The target was a lysozyme from Pseudomonadota.

Target sequence: MSPLRTTLAVLTLSAAGLAGIVGWEGYSGTAYRDVAGVPTIGYGTTEGVKMGDTITKPEAMARAKTDVQAFEGALRRCVKVPLHQHEYDALVSISYNIGPGAFCRSTLVRKLNAGDYVGACAEILRWNRAGGRVVQGLVNRRKAEYRLCIGSAP

Starting binder sequence: DDFDFDSLDDDDKRIVKIQLRRARRRLAFLRYNPGSSDSSDRLSELFTIVRSLYDKFGIDLFDYDGDYDDFDGDFDDRTIDFFARRLRRVRVR

Predicted structure:
Amino acid sequence: MSPLRTTLAVLTLSAAGLAGIVGWEGYSGTAYRDVAGVPTIGYGTTEGVKMGDTITKPEAMARAKTDVQAFEGALRRCVKVPLHQHEYDALVSISYNIGPGAFCRSTLVRKLNAGDYVGACAEILRWNRAGGRVVQGLVNRRKAEYRLCIGSAP
Amino acid sequence: DDFDFDSLDDDDKRIVKIQLRRARRRLAFLRYNPGSSDSSDRLSELFTIVRSLYDKFGIDLFDYDGDYDDFDGDFDDRTIDFFARRLRRVRVR
Repeated sequence: MSPLRTTLAVLTLSAAGLAGIVGWEGYSGTAYRDVAGVPTIGYGTTEGVKMGDTITKPEAMARAKTDVQAFEGALRRCVKVPLHQHEYDALVSISYNIGPGAFCRSTLVRKLNAGDYVGACAEILRWNRAGGRVVQGLVNRRKAEYRLCIGSAP
Repeated sequence: DDFDFDSLDDDDKRIVKIQLRRARRRLAFLRYNPGSSDSSDRLSELFTIVRSLYDKFGIDLFDYDGDYDDFDGDFDDRTIDFFARRLRRVRVR
């Protein structure tokens, strides 16, 4: 159990946290064309990509790290309390998935800013619907993010 | 035409570009892997992304005002083409 939480000014997404986020996005080691015909590789990179190109996971991770920094910035604007590293990683992950607008207006963030860390982590589990129904893939993703939030992730 | 990408700060510009790319990836999966056991998950992720674009930026890709609980259409090739066209019209340079 960590004795202290840290201000968001000094927290950054851990390597494990980034790996978790991009794992939900899917990876392609070889270039493919998206629905608009654009050559795409890695976790969705299109800049400078030609058909026939390859990318390694470490290279794709470096590109993804830059992308996720924007979501870290958005999270810092609405979360006003210190966090453990594992809480931060979990919150960046759900914000990346559901979008920073919905995240920042959520009951999760209200509970968090009121100092209710346990209640805030539990709110992660509620984000399991699309098209008016519970979706098992979202349930699974939320459970993984919840376990990370409470510090129980493997 | 109401969405003004150039007025966004750098983080929001990056977020819009990322969410559009994530949406296109799900759409490509759905087109090229019909009937896959993963299709339900990819469709739910697509709606999550589309809702995120509406909630923060007012980008309404389906004319549902971000509310896809009422979507009852088949997600066939015509629906995919409609989505692809709507995604292309979001001007992000």

All structures were computed rather than measured, so every effect on binding is a prediction.

The first variant, Gln19→Thr with Arg22→Phe, was predicted to weaken binding relative to the start. Both changes lay in the binder's first helix, shortening one polar side chain and replacing a positive charge with an aromatic ring. Neither design could be placed reliably on the target, so no contact explained the loss.

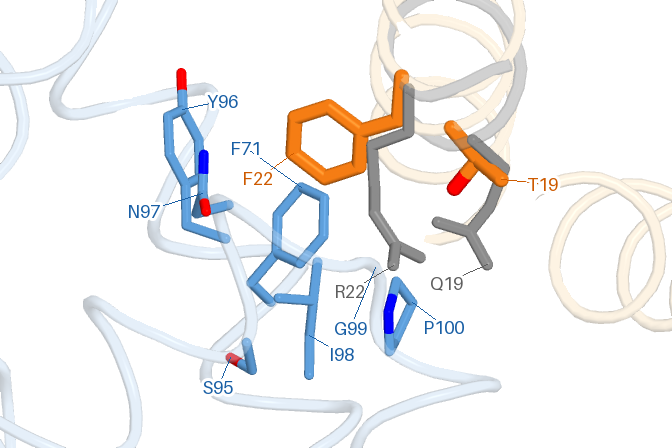
Gln19→Thr and Arg22→Phe, with the old binder laid onto the new pose, showing old side chains in gray, new ones in orange and target residues, including Phe71 and Tyr96, in blue. These views use one predicted model apiece and draw its polar contacts as dashes; the text goes by what most predictions agree on, which may be fewer bonds.

For Asp11→Asn, Asp12→Glu and Leu27→Lys, the predicted outcome against the start was a loss. Together they made the first helix more positive, but the binding geometry remained uncertain and the start was retained.

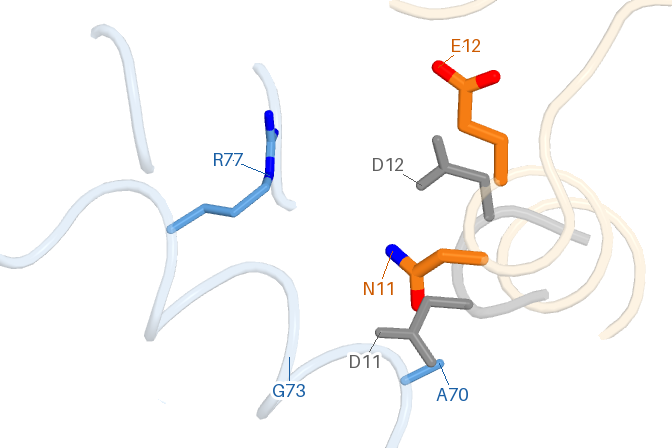
Asp11→Asn and Asp12→Glu near target Ala70, Gly73 and Arg77.

With Asp9→Val in a loop and Asp41→Asn in the second helix, modelled binding was diminished. Removing these two negative charges produced no well-defined complex from which to read a cause.

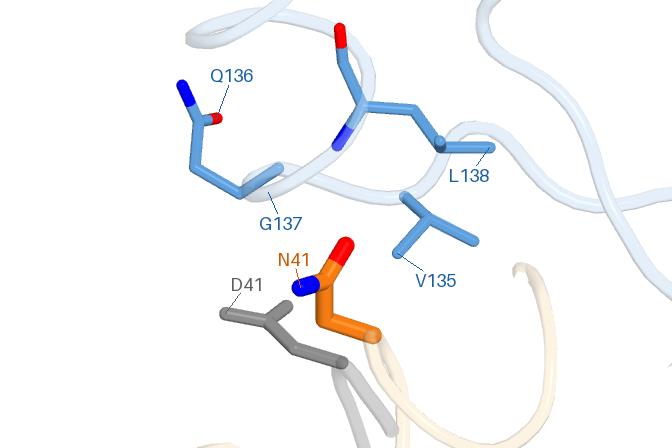
Asp41→Asn beside target Val135, Gln136, Gly137 and Leu138.

Modelling indicated that Gln19→Met left binding about the same. A flexible hydrophobic side chain in place of this first-helix amide did not settle the binder on the target, and the start remained the working design.

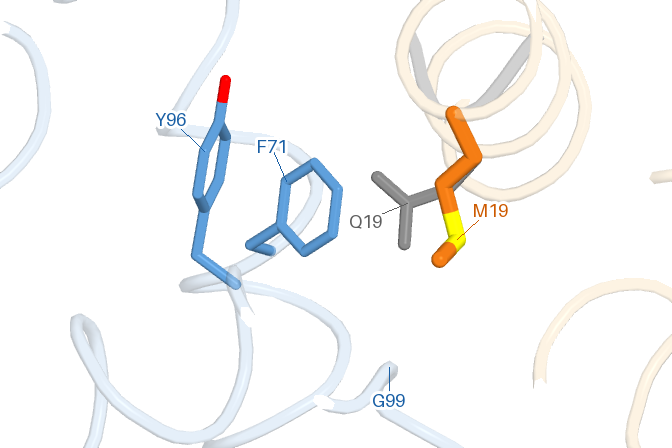
Gln19→Met with target Phe71, Tyr96 and Gly99.

The predicted outcome for Asp41→Thr with Lys56→Gln was a large gain, and the binder took up a well-defined position for the first time. In its second helix, Thr41 lay against target Gly137 and hydrogen-bonded to that residue's backbone, while Gln56 hydrogen-bonded to the backbone of target Gly101. Glycine leaves the main chain accessible, which plausibly suited neutral polar partners, although the two contributions could not be separated. This variant became the working design.

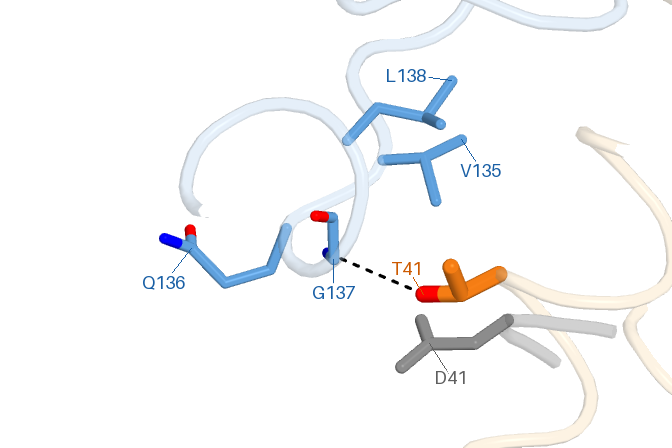
Asp41→Thr beside target Val135, Gln136, Gly137 and Leu138.

With Arg42→Lys, Asp69→Glu and Asp70→Ser, predicted binding was essentially preserved. In the second helix, Lys42 grazed target Trp24, where arginine had made no lasting contact. In a binder loop, the longer Glu69 rested against target Gly131, which aspartate had only brushed, and position 70 had no consistent partner in either form. None of these changes was kept.

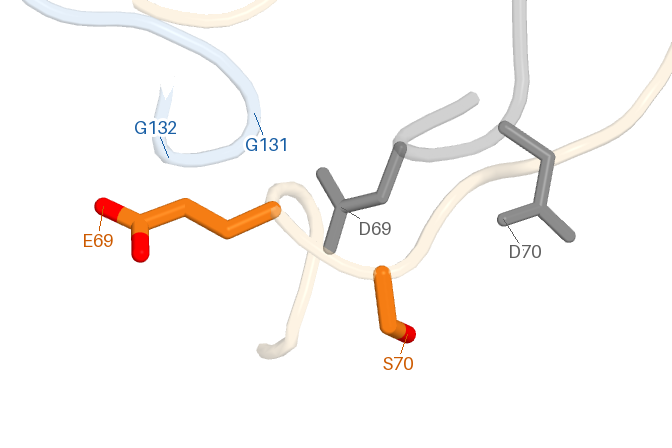
Asp69→Glu and Asp70→Ser near target Gly131 and Gly132, with the old binder laid onto the new pose.

Glu45→Asn with Thr48→Ile, both in the second helix, was predicted to weaken the interface greatly. In the working design, Glu45 formed a salt bridge with target Arg141 and Thr48 packed against target Ile98, whereas the variant had no reliable placement. The shorter, neutral asparagine could not preserve that charge pair, a plausible cause, though neither change was tested alone.

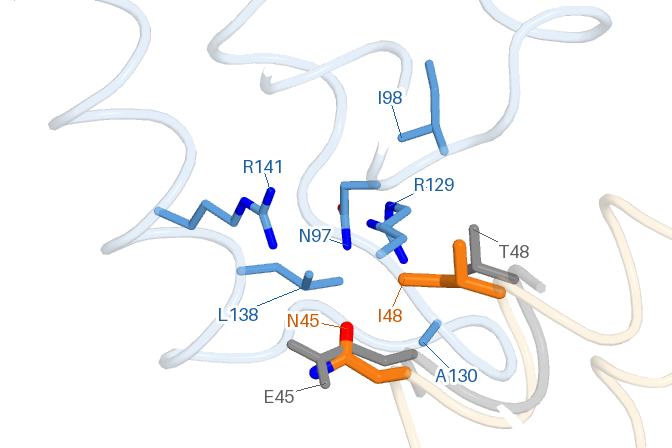
Glu45→Asn and Thr48→Ile with target Ile98, Leu138 and Arg141.

For Ile15→Leu, Leu27→Met and Arg31→His, the computed outcome was a large loss. Along the binder's first helix, Ile15 had sat against target Ala70, Phe71 and Pro100, while Leu27 had met target Val35 and Arg31 had just reached it. The variant lost its defined position. These hydrophobic contacts may have been sensitive to side-chain shape, but no single change could be blamed.

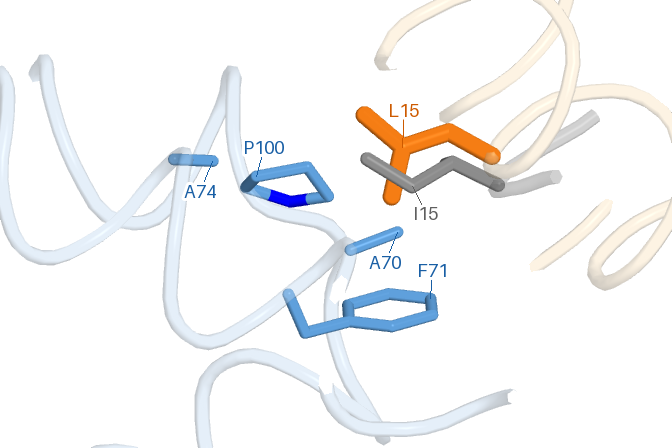
Ile15→Leu with target Ala70, Phe71, Ala74 and Pro100.

With Ala28→Leu and Glu45→Asn, expected binding was diminished, and the working design again stood. Binder Ala28, in the first helix, had lightly touched target Val35, but the new complex was too uncertain to show what leucine did. Both variants carrying Asn45 had now lost their placement, strengthening the inference that the salt bridge to target Arg141 mattered.

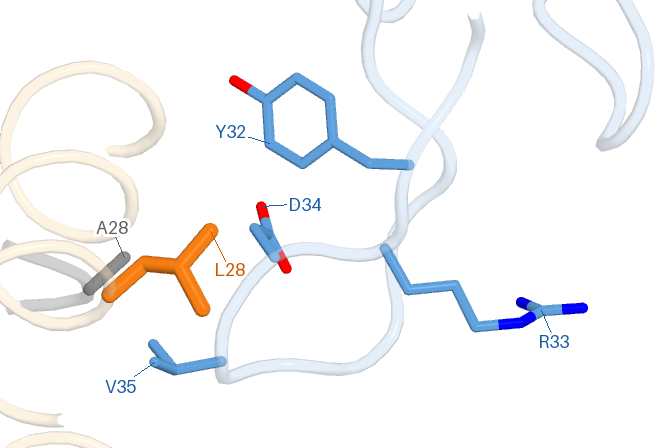
Ala28→Leu near target Tyr32, Arg33, Asp34 and Val35.

Modelling indicated that Tyr54→Lys with Asp69→Glu strengthened the interface, and both were carried forward. Binder Glu69 again made fuller contact with target Gly131, while second-helix position 54 had no stable target contact before or after. Because Glu69 had also appeared in a neutral variant, the contacts did not fully explain the gain.

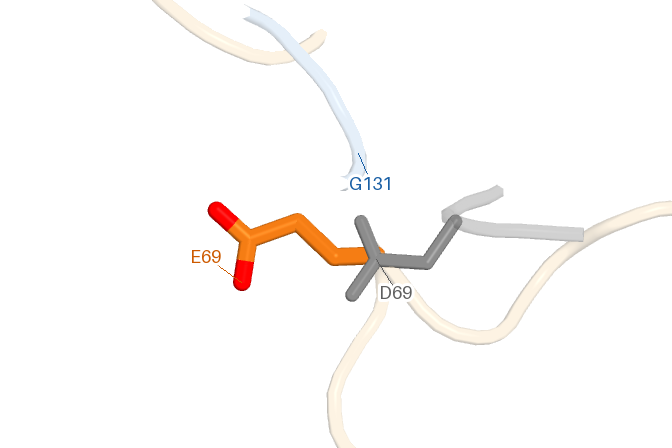
Asp69→Glu beside target Gly131.

The predicted outcome for Ile18→Val alone was a gain, and it entered the working design. Both side chains packed from the first helix against target Asp67, Phe71 and Tyr96; elsewhere, binder Arg88 lost a hydrogen bond to the backbone of target Ala36. Valine keeps isoleucine's branching with one carbon fewer and may have fitted more easily, although the contacts themselves showed no advantage.

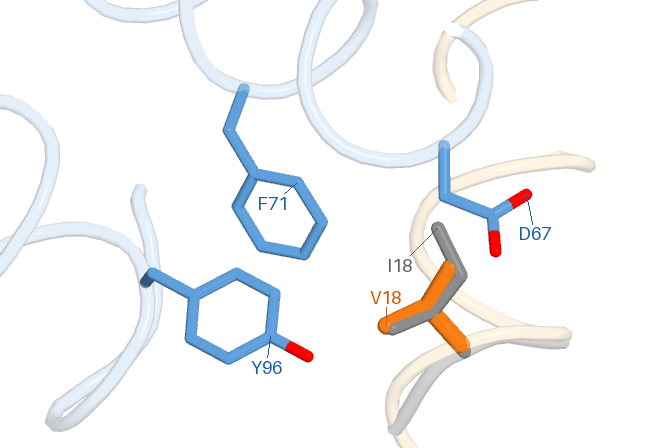
Ile18→Val with target Asp67, Phe71 and Tyr96.

With Val18→Ile, Gln19→Trp and Thr48→Val, modelled binding was sharply diminished. Binder Ile18 kept the same partners but undid the preceding change. Trp19 extended beyond glutamine's contact with target Phe71 to reach Ile98 and Gly99, while Val48 gave up packing against target Ile98 and merely skimmed Asn97, Arg129 and Leu138. Binder Ser52 gained a hydrogen bond to the backbone of target Ile98 and binder Gln56 met target Gly99, but binder Arg14 lost its salt bridge to target Glu47. The bulky indole may have shifted the helices, trading useful contacts for poorer ones. The variant was discarded.

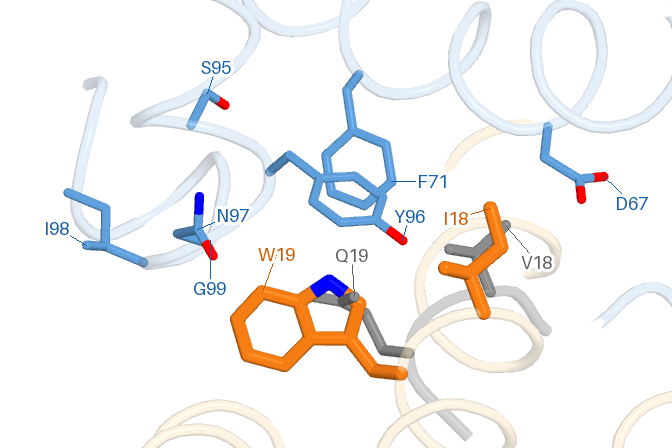
Val18→Ile and Gln19→Trp with target Asp67, Phe71, Tyr96 and Ile98.

Ala28→Leu, Ser44→Ala and Thr48→Ile were predicted to strengthen the interface, and all three were adopted. Binder Leu28 lay across target Tyr32, Asp34 and Val35, where alanine had scarcely reached Val35. In the second helix, Ala44 settled against target Val135 in place of serine's glancing contacts, and Ile48 kept target Ile98 while adding Leu138. Fuller hydrophobic packing probably outweighed the loss of a hydrogen bond from binder Arg22 to target Asn97. Leu28 and Ile48 had each fared poorly alongside Asn45, which further implicated Glu45→Asn in those losses, although the background had since changed.

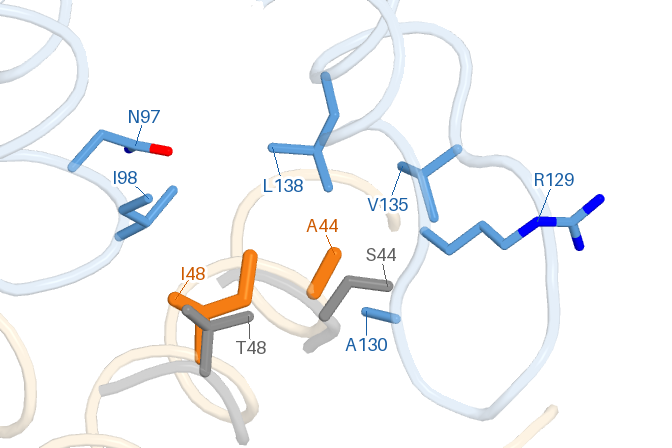
Ser44→Ala and Thr48→Ile with target Ile98, Val135 and Leu138.

For Arg14→Gln, the computed outcome was neither gain nor loss, and arginine stayed. From the first helix, Arg14 formed salt bridges with target Glu47 and Asp67 and packed against Asp67 and Ala70. Glutamine retained the Ala70 contact and hydrogen-bonded to Asp67, apparently an adequate substitute.

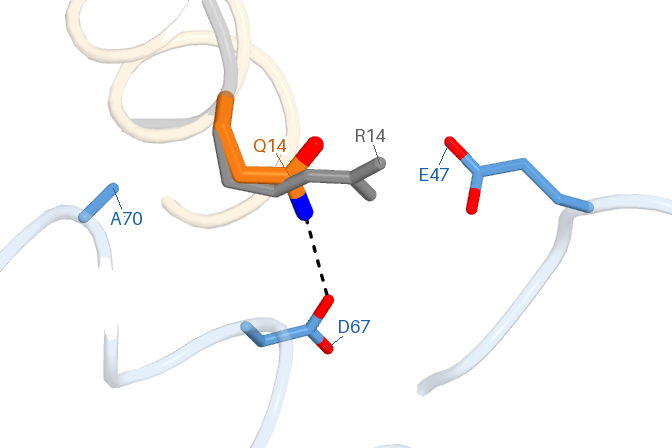
Arg14→Gln with target Glu47, Asp67 and Ala70.

With Arg14→His, predicted binding was likewise preserved, and the change was not kept. Histidine gave up the salt bridges but hydrogen-bonded to target Asp67 and lay against Thr66, Asp67 and Ala70. This suggested that a polar link with some packing sufficed here.

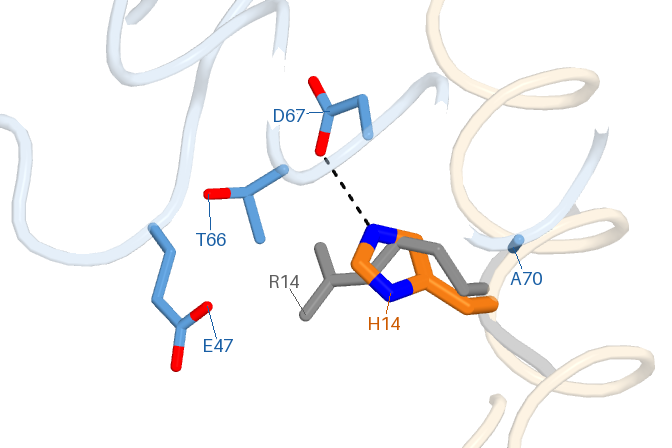
Arg14→His with target Glu47, Thr66, Asp67 and Ala70.

Modelling indicated that Arg14→Gln, Ser40→Glu and Arg42→Lys left the interface about as strong as before. Binder Gln14 behaved as it had alone. In the second helix, Glu40 pressed against target Val135, which serine had only brushed, and Lys42 again grazed target Trp24. Binder Asp11 also gained a salt bridge with target Arg77, yet the added contacts brought no clear net benefit, and the working design was retained.

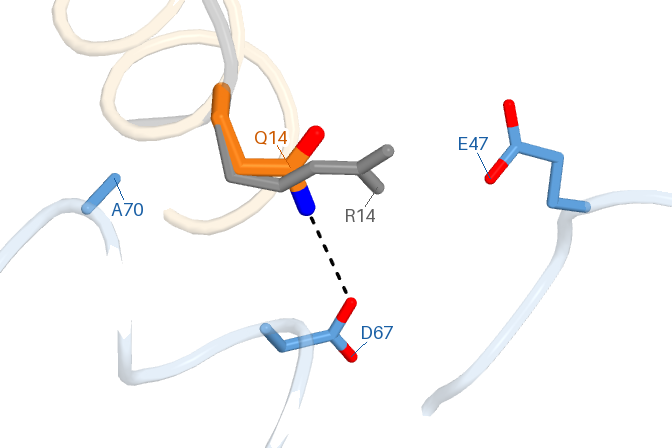
Arg14→Gln, within the three-change variant, beside target Glu47, Asp67 and Ala70.

The best design overall therefore carried Ile18→Val, Ala28→Leu, Asp41→Thr, Ser44→Ala, Thr48→Ile, Tyr54→Lys, Lys56→Gln and Asp69→Glu. It was predicted to bind far better than the start, through a confidently modelled interface.

Final binder sequence: DDFDFDSLDDDDKRIVKVQLRRARRRLLFLRYNPGSSDSSTRLAELFIIVRSLKDQFGIDLFDYDGDYEDFDGDFDDRTIDFFARRLRRVRVR

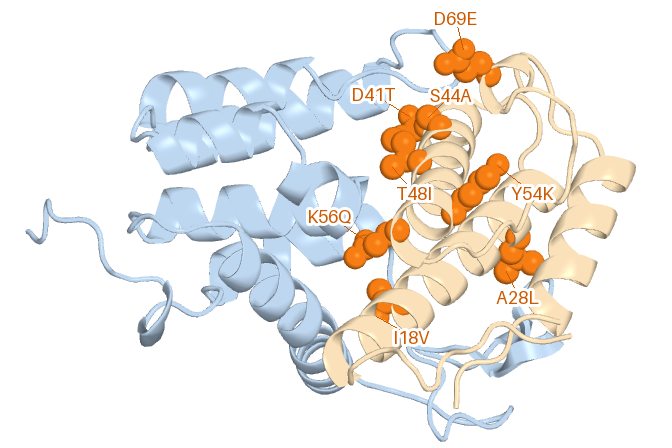
The whole final complex, with the target in pale blue, the binder in pale orange and side chains that differ from the start as orange spheres.

Taken together, the predictions favored a binder that engaged this lysozyme mainly through two helices. On the first, they favored branched hydrophobic side chains: Ile15 and the compact Val18 around target Phe71, and Leu27 and Leu28 around target Val35. Arginines complemented the target's acidic residues, with binder Arg21 pairing with Glu47 and Asp67, Arg22 and Arg26 with Glu25, and Arg24 with Asp34, while binder Arg25 hydrogen-bonded to the target backbone. These arginines were not tested individually, and binder position 14 accepted glutamine or histidine about as well as arginine.

On the second helix, the predictions favored neutral polar Thr41 and Gln56 against target Gly137 and Gly101, a small Ala44 against target Val135, a hydrophobic Ile48 against target Ile98 and Leu138, and an acidic Glu45 opposite target Arg141. Outside these helices, binder Glu69 reached target Gly131. The changes to avoid were enlarging binder Val18 to isoleucine and, on the less direct evidence of combined changes, removing the charge at position 45, pairing tryptophan at 19 with valine at 48, or altering positions 15, 27 and 31 together.